Scientist: The nanobody covers a largely hydrophobic surface on a DUF192 domain-containing protein from Eubacteriales, formed by a helix and nearby loops.

The target sequence is: MKIIKVQRIITANTFLKRLRGYMFTEKPNIKEVLILEDCSSIHTFNMKFELDVLFLDEDDRVIKVLRGLKRRKIIPTVLDCVKVVEAASPLFSSVEPNECIRFEKND

The starting nanobody is: QVQLQESGGGLVQPGGSLRLSCAASGSNLDLLFTGWYRQPPGKQREWVATIFIDGSTIYADSVKGRFAISRDNAKNTVYLQMNDLKPEDTAVYYCNAVNPRGESWGQGTQVTVSS

How should I read the comparisons?

Colleague: All structures and binding outcomes here are predictions, with no measurements behind them. Numbering is sequential along each chain rather than by an antibody scheme. Each variant adds a binder mutation to the running best and is compared with it.

Scientist: Ile58 in CDR2 rests against target Phe24. What does Ile58Asn do?

Colleague: Predicted binding is weaker. Asn58 still meets Phe24, as binder Phe52 now does, but a polar amide probably suits that ring less well.

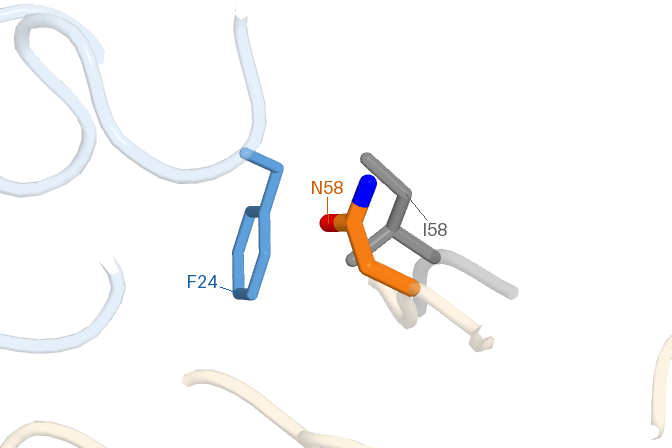
Ile58Asn beside target Phe24, with the old side chain gray, the new one orange and target residues blue. Dashes in these pictures mark polar contacts in a single prediction; some don't hold up in repeat predictions, and the text doesn't count them.

Scientist: Pro100 in CDR3 grazes target Ile74. What about Pro100Arg?

Colleague: It is a better predicted binder and becomes the running best. Arg100 only brushes target Phe15 and Ile74, so direct contacts hardly explain the gain.

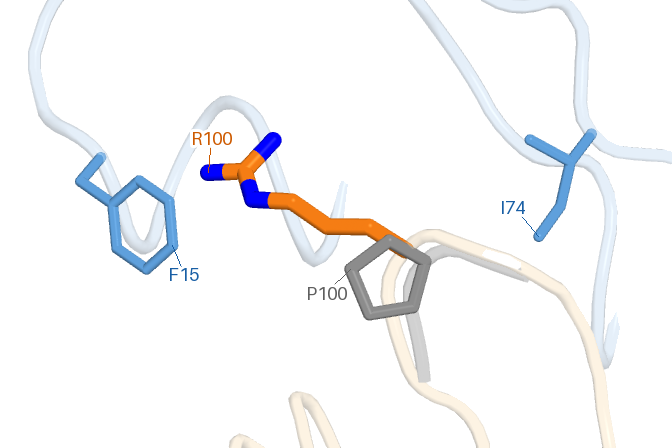
Pro100Arg with target Phe15 and Ile74.

Scientist: And Thr50Val in CDR2, where threonine lies against target Phe24?

Colleague: The modelled interface deteriorates. Valine keeps that contact and is similar in size, suggesting that the threonine hydroxyl matters.

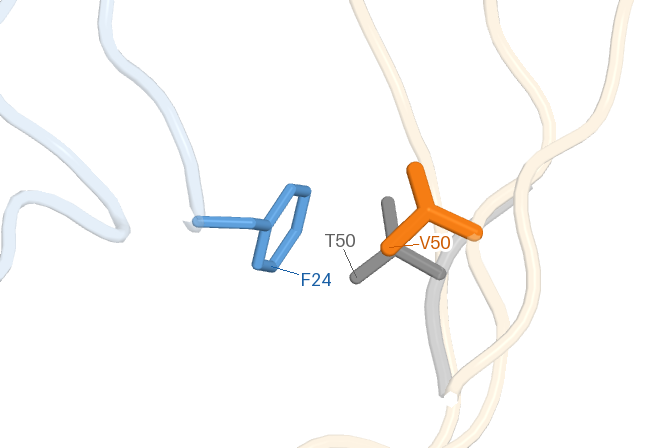
Thr50Val beside target Phe24.

Scientist: Asn99 in CDR3 scarcely reaches target Ile74. How does Asn99Ala fare?

Colleague: It is predicted to bind much more weakly. Alanine makes the same marginal contact, which leaves the loss unexplained. Perhaps asparagine helps shape the loop.

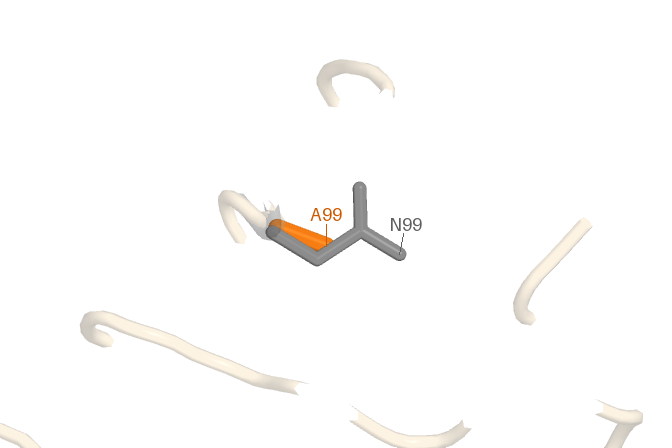
Asn99Ala, with no target residue near enough to draw.

Scientist: What about Arg100Met, replacing the arginine that skims target Phe15 and Ile74?

Colleague: Predicted binding is far weaker, and the binder cannot be placed reliably. Arginine's charge may matter, since another long replacement for proline does not suffice.

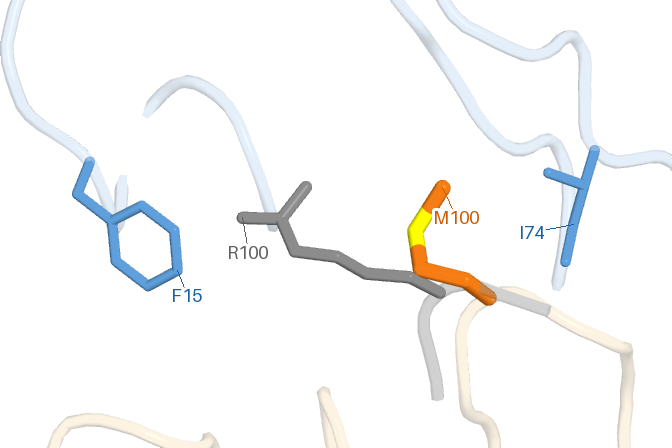
Arg100Met with target Phe15 and Ile74.

Scientist: Asp54 in CDR2 sits against target Leu16. What happens with Asp54Arg?

Colleague: It is a much poorer predicted binder, with an uncertain pose. A long, positive side chain may fit badly beside a helix that carries target Arg20.

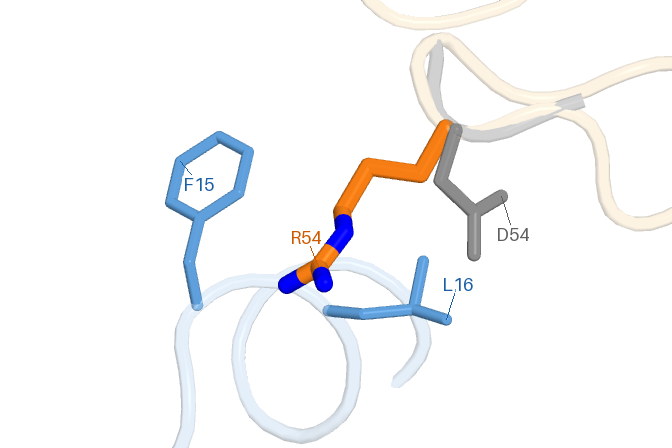
Asp54Arg laid onto the earlier design's pose, with target Phe15 and Leu16.

Scientist: In CDR1, Leu32 contacts target Leu19. And Leu32Glu?

Colleague: That is predicted to destabilize the complex greatly. No dependable pose emerges, but burying a carboxylate against leucine would probably be costly.

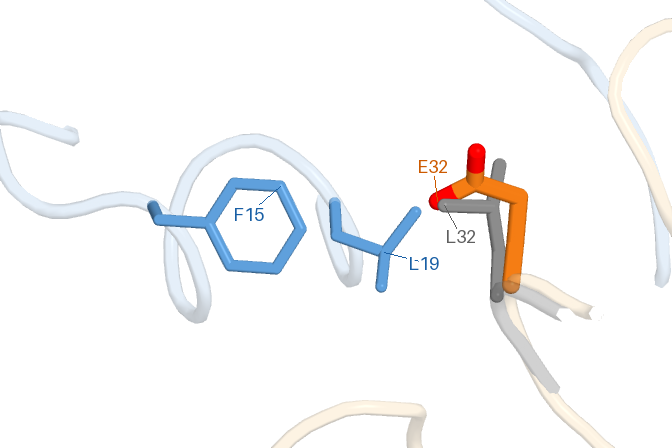
Leu32Glu with target Phe15 and Leu19.

Scientist: What if Leu32Phe replaces that same contact with target Leu19?

Colleague: Predicted binding is again far weaker, and the placement is doubtful. Hydrophobicity alone seems insufficient, and the ring may be too bulky.

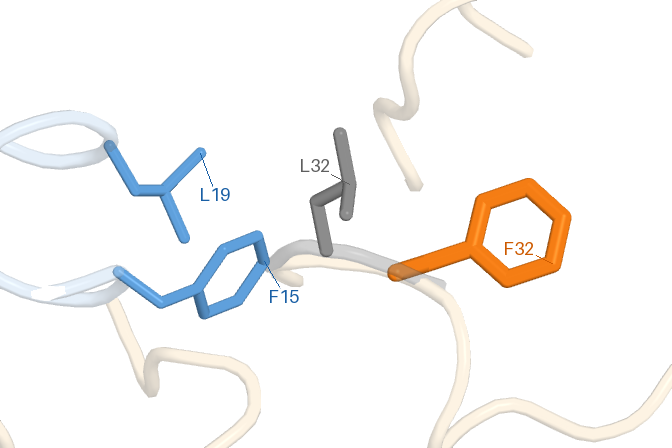
Leu32Phe overlaid on the earlier design's pose, with target Phe15 and Leu19.

Scientist: How about Asp54Trp, at the position touching target Leu16?

Colleague: The modelled interface deteriorates sharply, leaving no trustworthy contacts to read. Like arginine, tryptophan may need more room than this position offers.

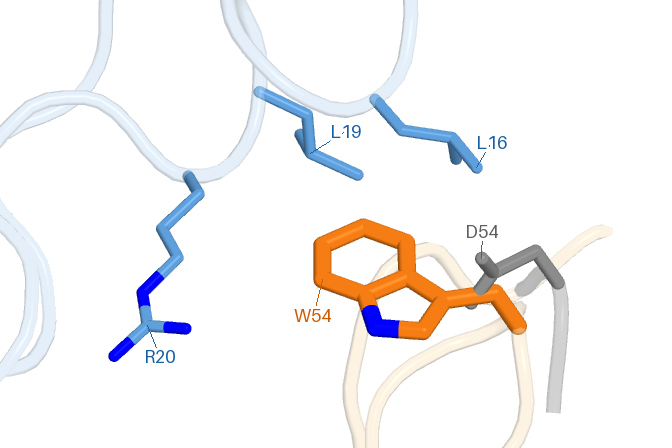
Asp54Trp with target Leu16, Leu19 and Arg20.

Scientist: Phe52 in CDR2 nestles among target Leu16, Arg20, Met23 and Phe24. What does Phe52Tyr change?

Colleague: Predicted binding is about the same, so the running best keeps phenylalanine. Tyrosine retains all those contacts except Phe24, suggesting that the shared ring does most of the work.

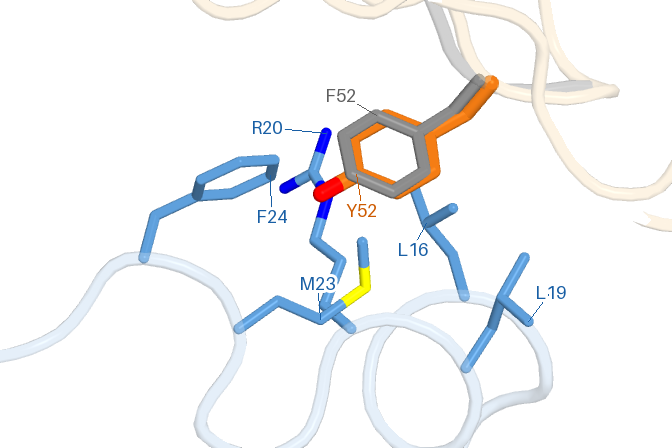
Phe52Tyr with target Leu16, Leu19, Arg20, Met23 and Phe24.

Scientist: And Thr50Gln, at the threonine against target Phe24?

Colleague: It is predicted to bind more weakly. Glutamine still reaches Phe24, but its longer polar side chain apparently cannot stand in for compact threonine.

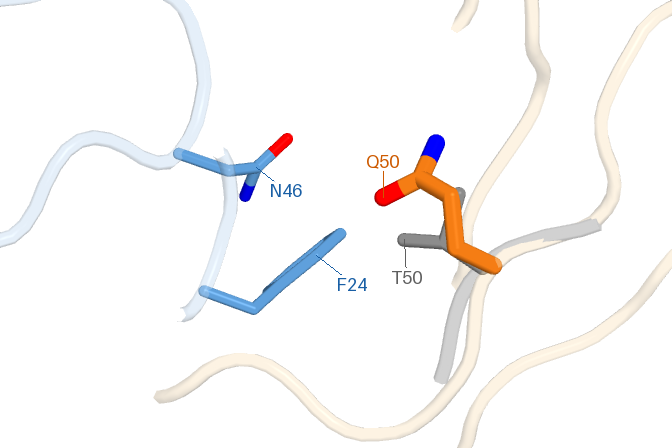
Thr50Gln with target Phe24 and Asn46.

Scientist: What does Leu32Ser do where leucine meets target Leu19?

Colleague: It gives a far poorer predicted binder. Serine still touches Leu19, though presumably with too little nonpolar surface. Binder Arg45 also comes near target Arg72, possibly adding repulsion.

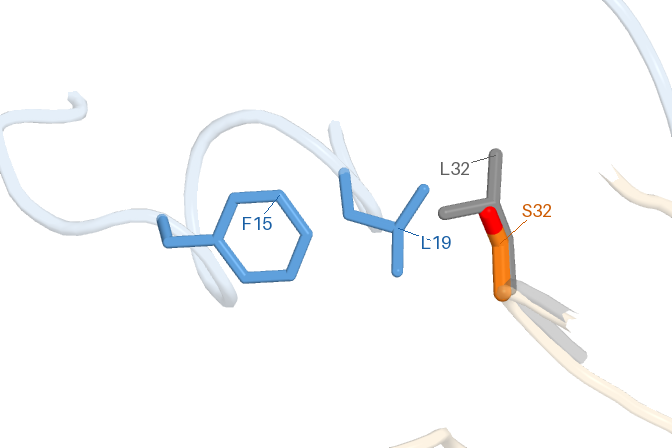
Leu32Ser with target Phe15 and Leu19.

Scientist: Phe33 in CDR1 contacts target Leu19, Met23, His43 and Phe45. What about Phe33Gln?

Colleague: Predicted binding is weaker. The binder adopts a different pose, with Gln33 against target Asn29. The ring probably holds the original orientation by bridging helix and loops.

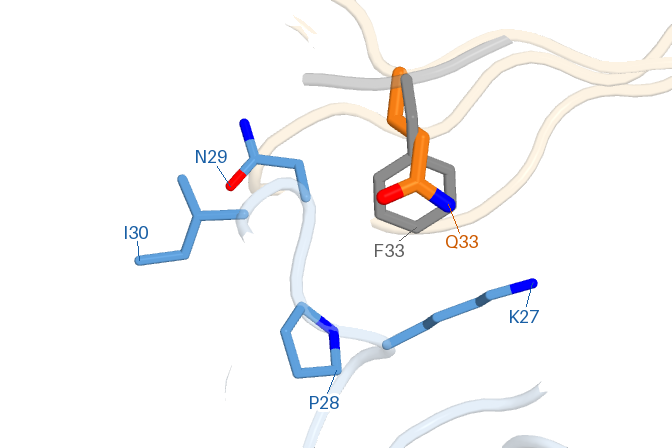
Phe33Gln, with the old binder laid onto the new pose near target Lys27, Pro28, Asn29 and Ile30.

Scientist: How does Ile58Tyr fare, replacing the isoleucine against target Phe24?

Colleague: It is a poorer predicted binder. Tyrosine keeps Phe24 and both touches and hydrogen-bonds to target Arg20, so the contacts do not explain the loss. Together with Ile58Asn, this suggests a preference for a branched aliphatic side chain.

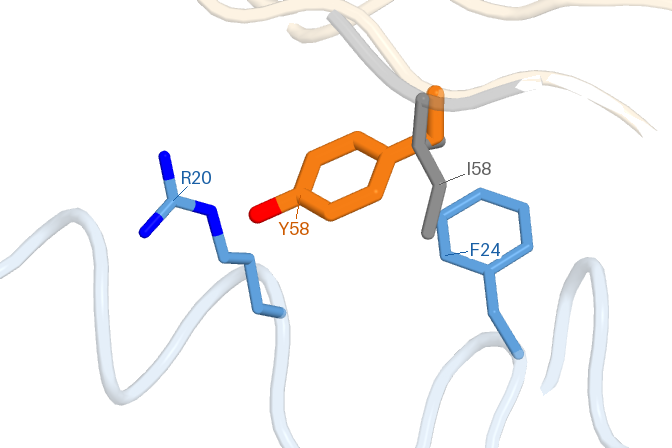
Ile58Tyr with target Arg20 and Phe24.

Scientist: Glu103 in CDR3 leans on target Phe45 and forms a salt bridge with target Arg72. And Glu103Leu?

Colleague: It is predicted to destabilize the complex severely, and the pose is unreliable. Leucine cannot form that salt bridge, which is the likely cost.

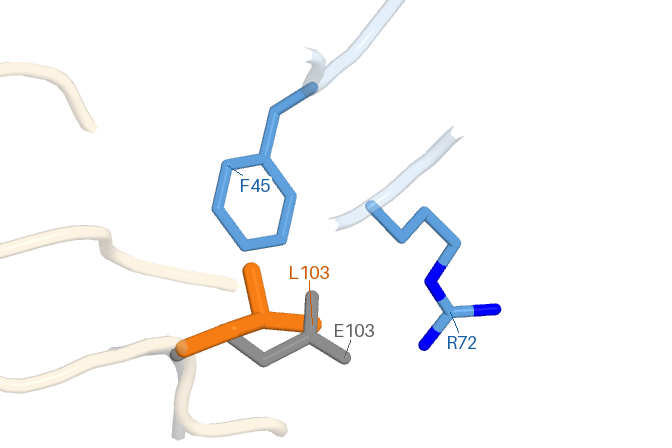
Glu103Leu with target Phe45 and Arg72.

Scientist: In the running best, Ser56 of CDR2 lightly brushes target Leu16 and Arg20. What does Ser56Asp do?

Colleague: The modelled interface deteriorates, although aspartate lies against Arg20 and forms a salt bridge with it. That pairing may not repay the cost of stripping water from the charges.

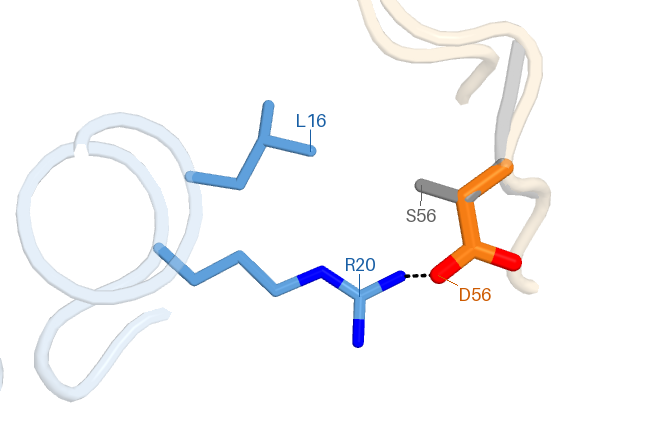
Ser56Asp with target Leu16 and Arg20.

Scientist: What about Asp54Thr, at the aspartate against target Leu16?

Colleague: It is predicted to bind more tightly and joins Pro100Arg in the running best. Thr54 contacts target Phe15 as well as Leu16, and binder Ser56 settles against Leu16. A small, uncharged side chain with a methyl group probably suits this hydrophobic spot better than aspartate, arginine or tryptophan.

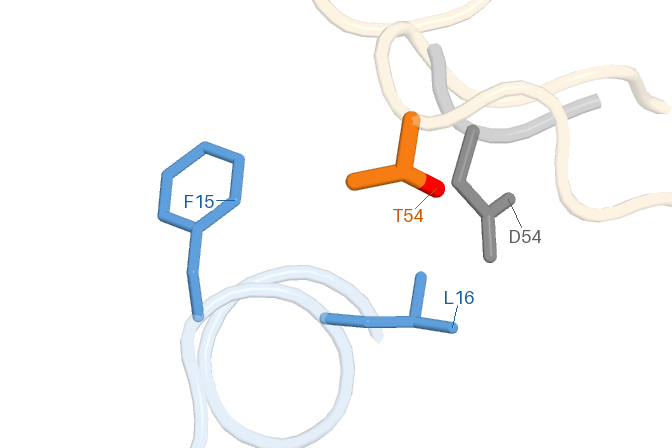
Asp54Thr with target Phe15 and Leu16.

Scientist: And Thr50Ile, where threonine still meets target Phe24?

Colleague: Predicted binding is weaker, though Ile50 keeps that contact and binder Ile58 gains one with target Arg20. Valine, glutamine and isoleucine all lack threonine's hydroxyl, a plausible explanation that the contacts do not confirm.

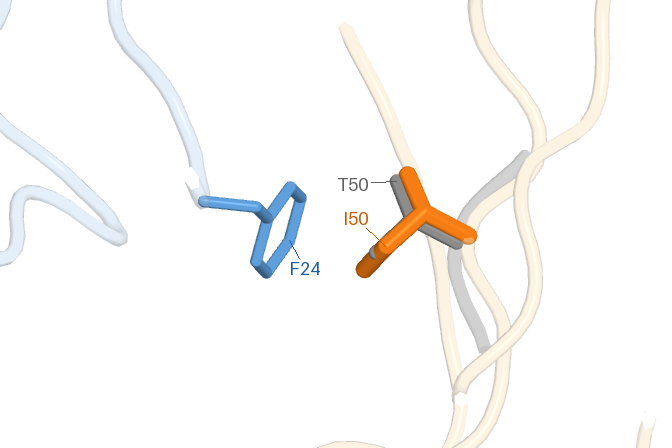
Thr50Ile beside target Phe24.

Scientist: Phe52 now touches target Leu16, Leu19, Arg20 and Met23. How does Phe52Arg fare?

Colleague: It is predicted to bind far more weakly, with no reliable placement. It probably sacrifices aromatic packing while bringing positive charge toward Arg20.

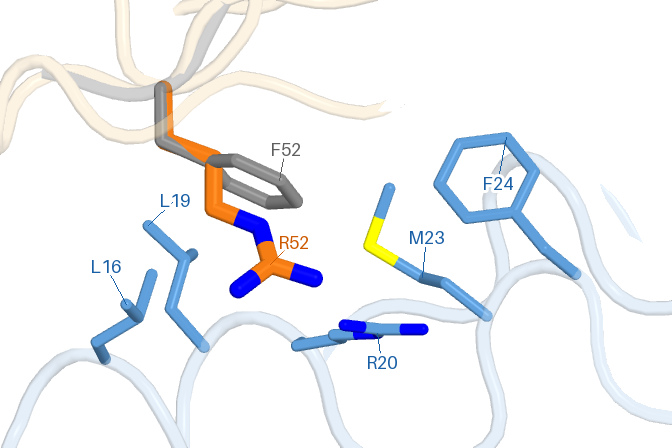
Phe52Arg laid onto the earlier design's pose, with target Leu16, Leu19, Arg20, Met23 and Phe24.

Scientist: Which design is best overall?

Colleague: Asp54Thr/Pro100Arg is a far better predicted binder than the start, with moderate confidence in its modelled interface.

Its sequence is: QVQLQESGGGLVQPGGSLRLSCAASGSNLDLLFTGWYRQPPGKQREWVATIFITGSTIYADSVKGRFAISRDNAKNTVYLQMNDLKPEDTAVYYCNAVNRRGESWGQGTQVTVSS

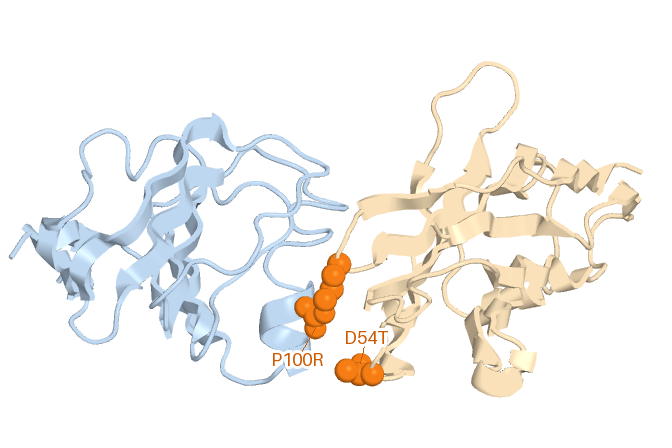
The final complex, with the target pale blue, the binder pale orange and the Asp54Thr/Pro100Arg side chains as orange spheres.

Scientist: So what does this target want from a binder?

Colleague: The predictions favor closely fitted nonpolar side chains over the target's helix and neighboring loops. On the binder, that means Leu32 against target Leu19, Phe33 spanning helix and loops, phenylalanine or tyrosine at 52, and Thr50 and Ile58 against target Phe24. Around these, they favor small, neutral residues at 54 and 56, Glu103 paired with target Arg72, and Asn99 and Arg100 despite their scant contacts. Binder Tyr37, Trp47, Ile53 and Val98 also contact the target, but no variant tests them.

The predictions disfavor charge or large side chains at 54, polar or aromatic replacements at 32 and 58, losing the rings at 33 and 52, and removing the charge at 100 or 103. An added hydrogen bond or salt bridge to target Arg20 is not enough by itself to strengthen predicted binding.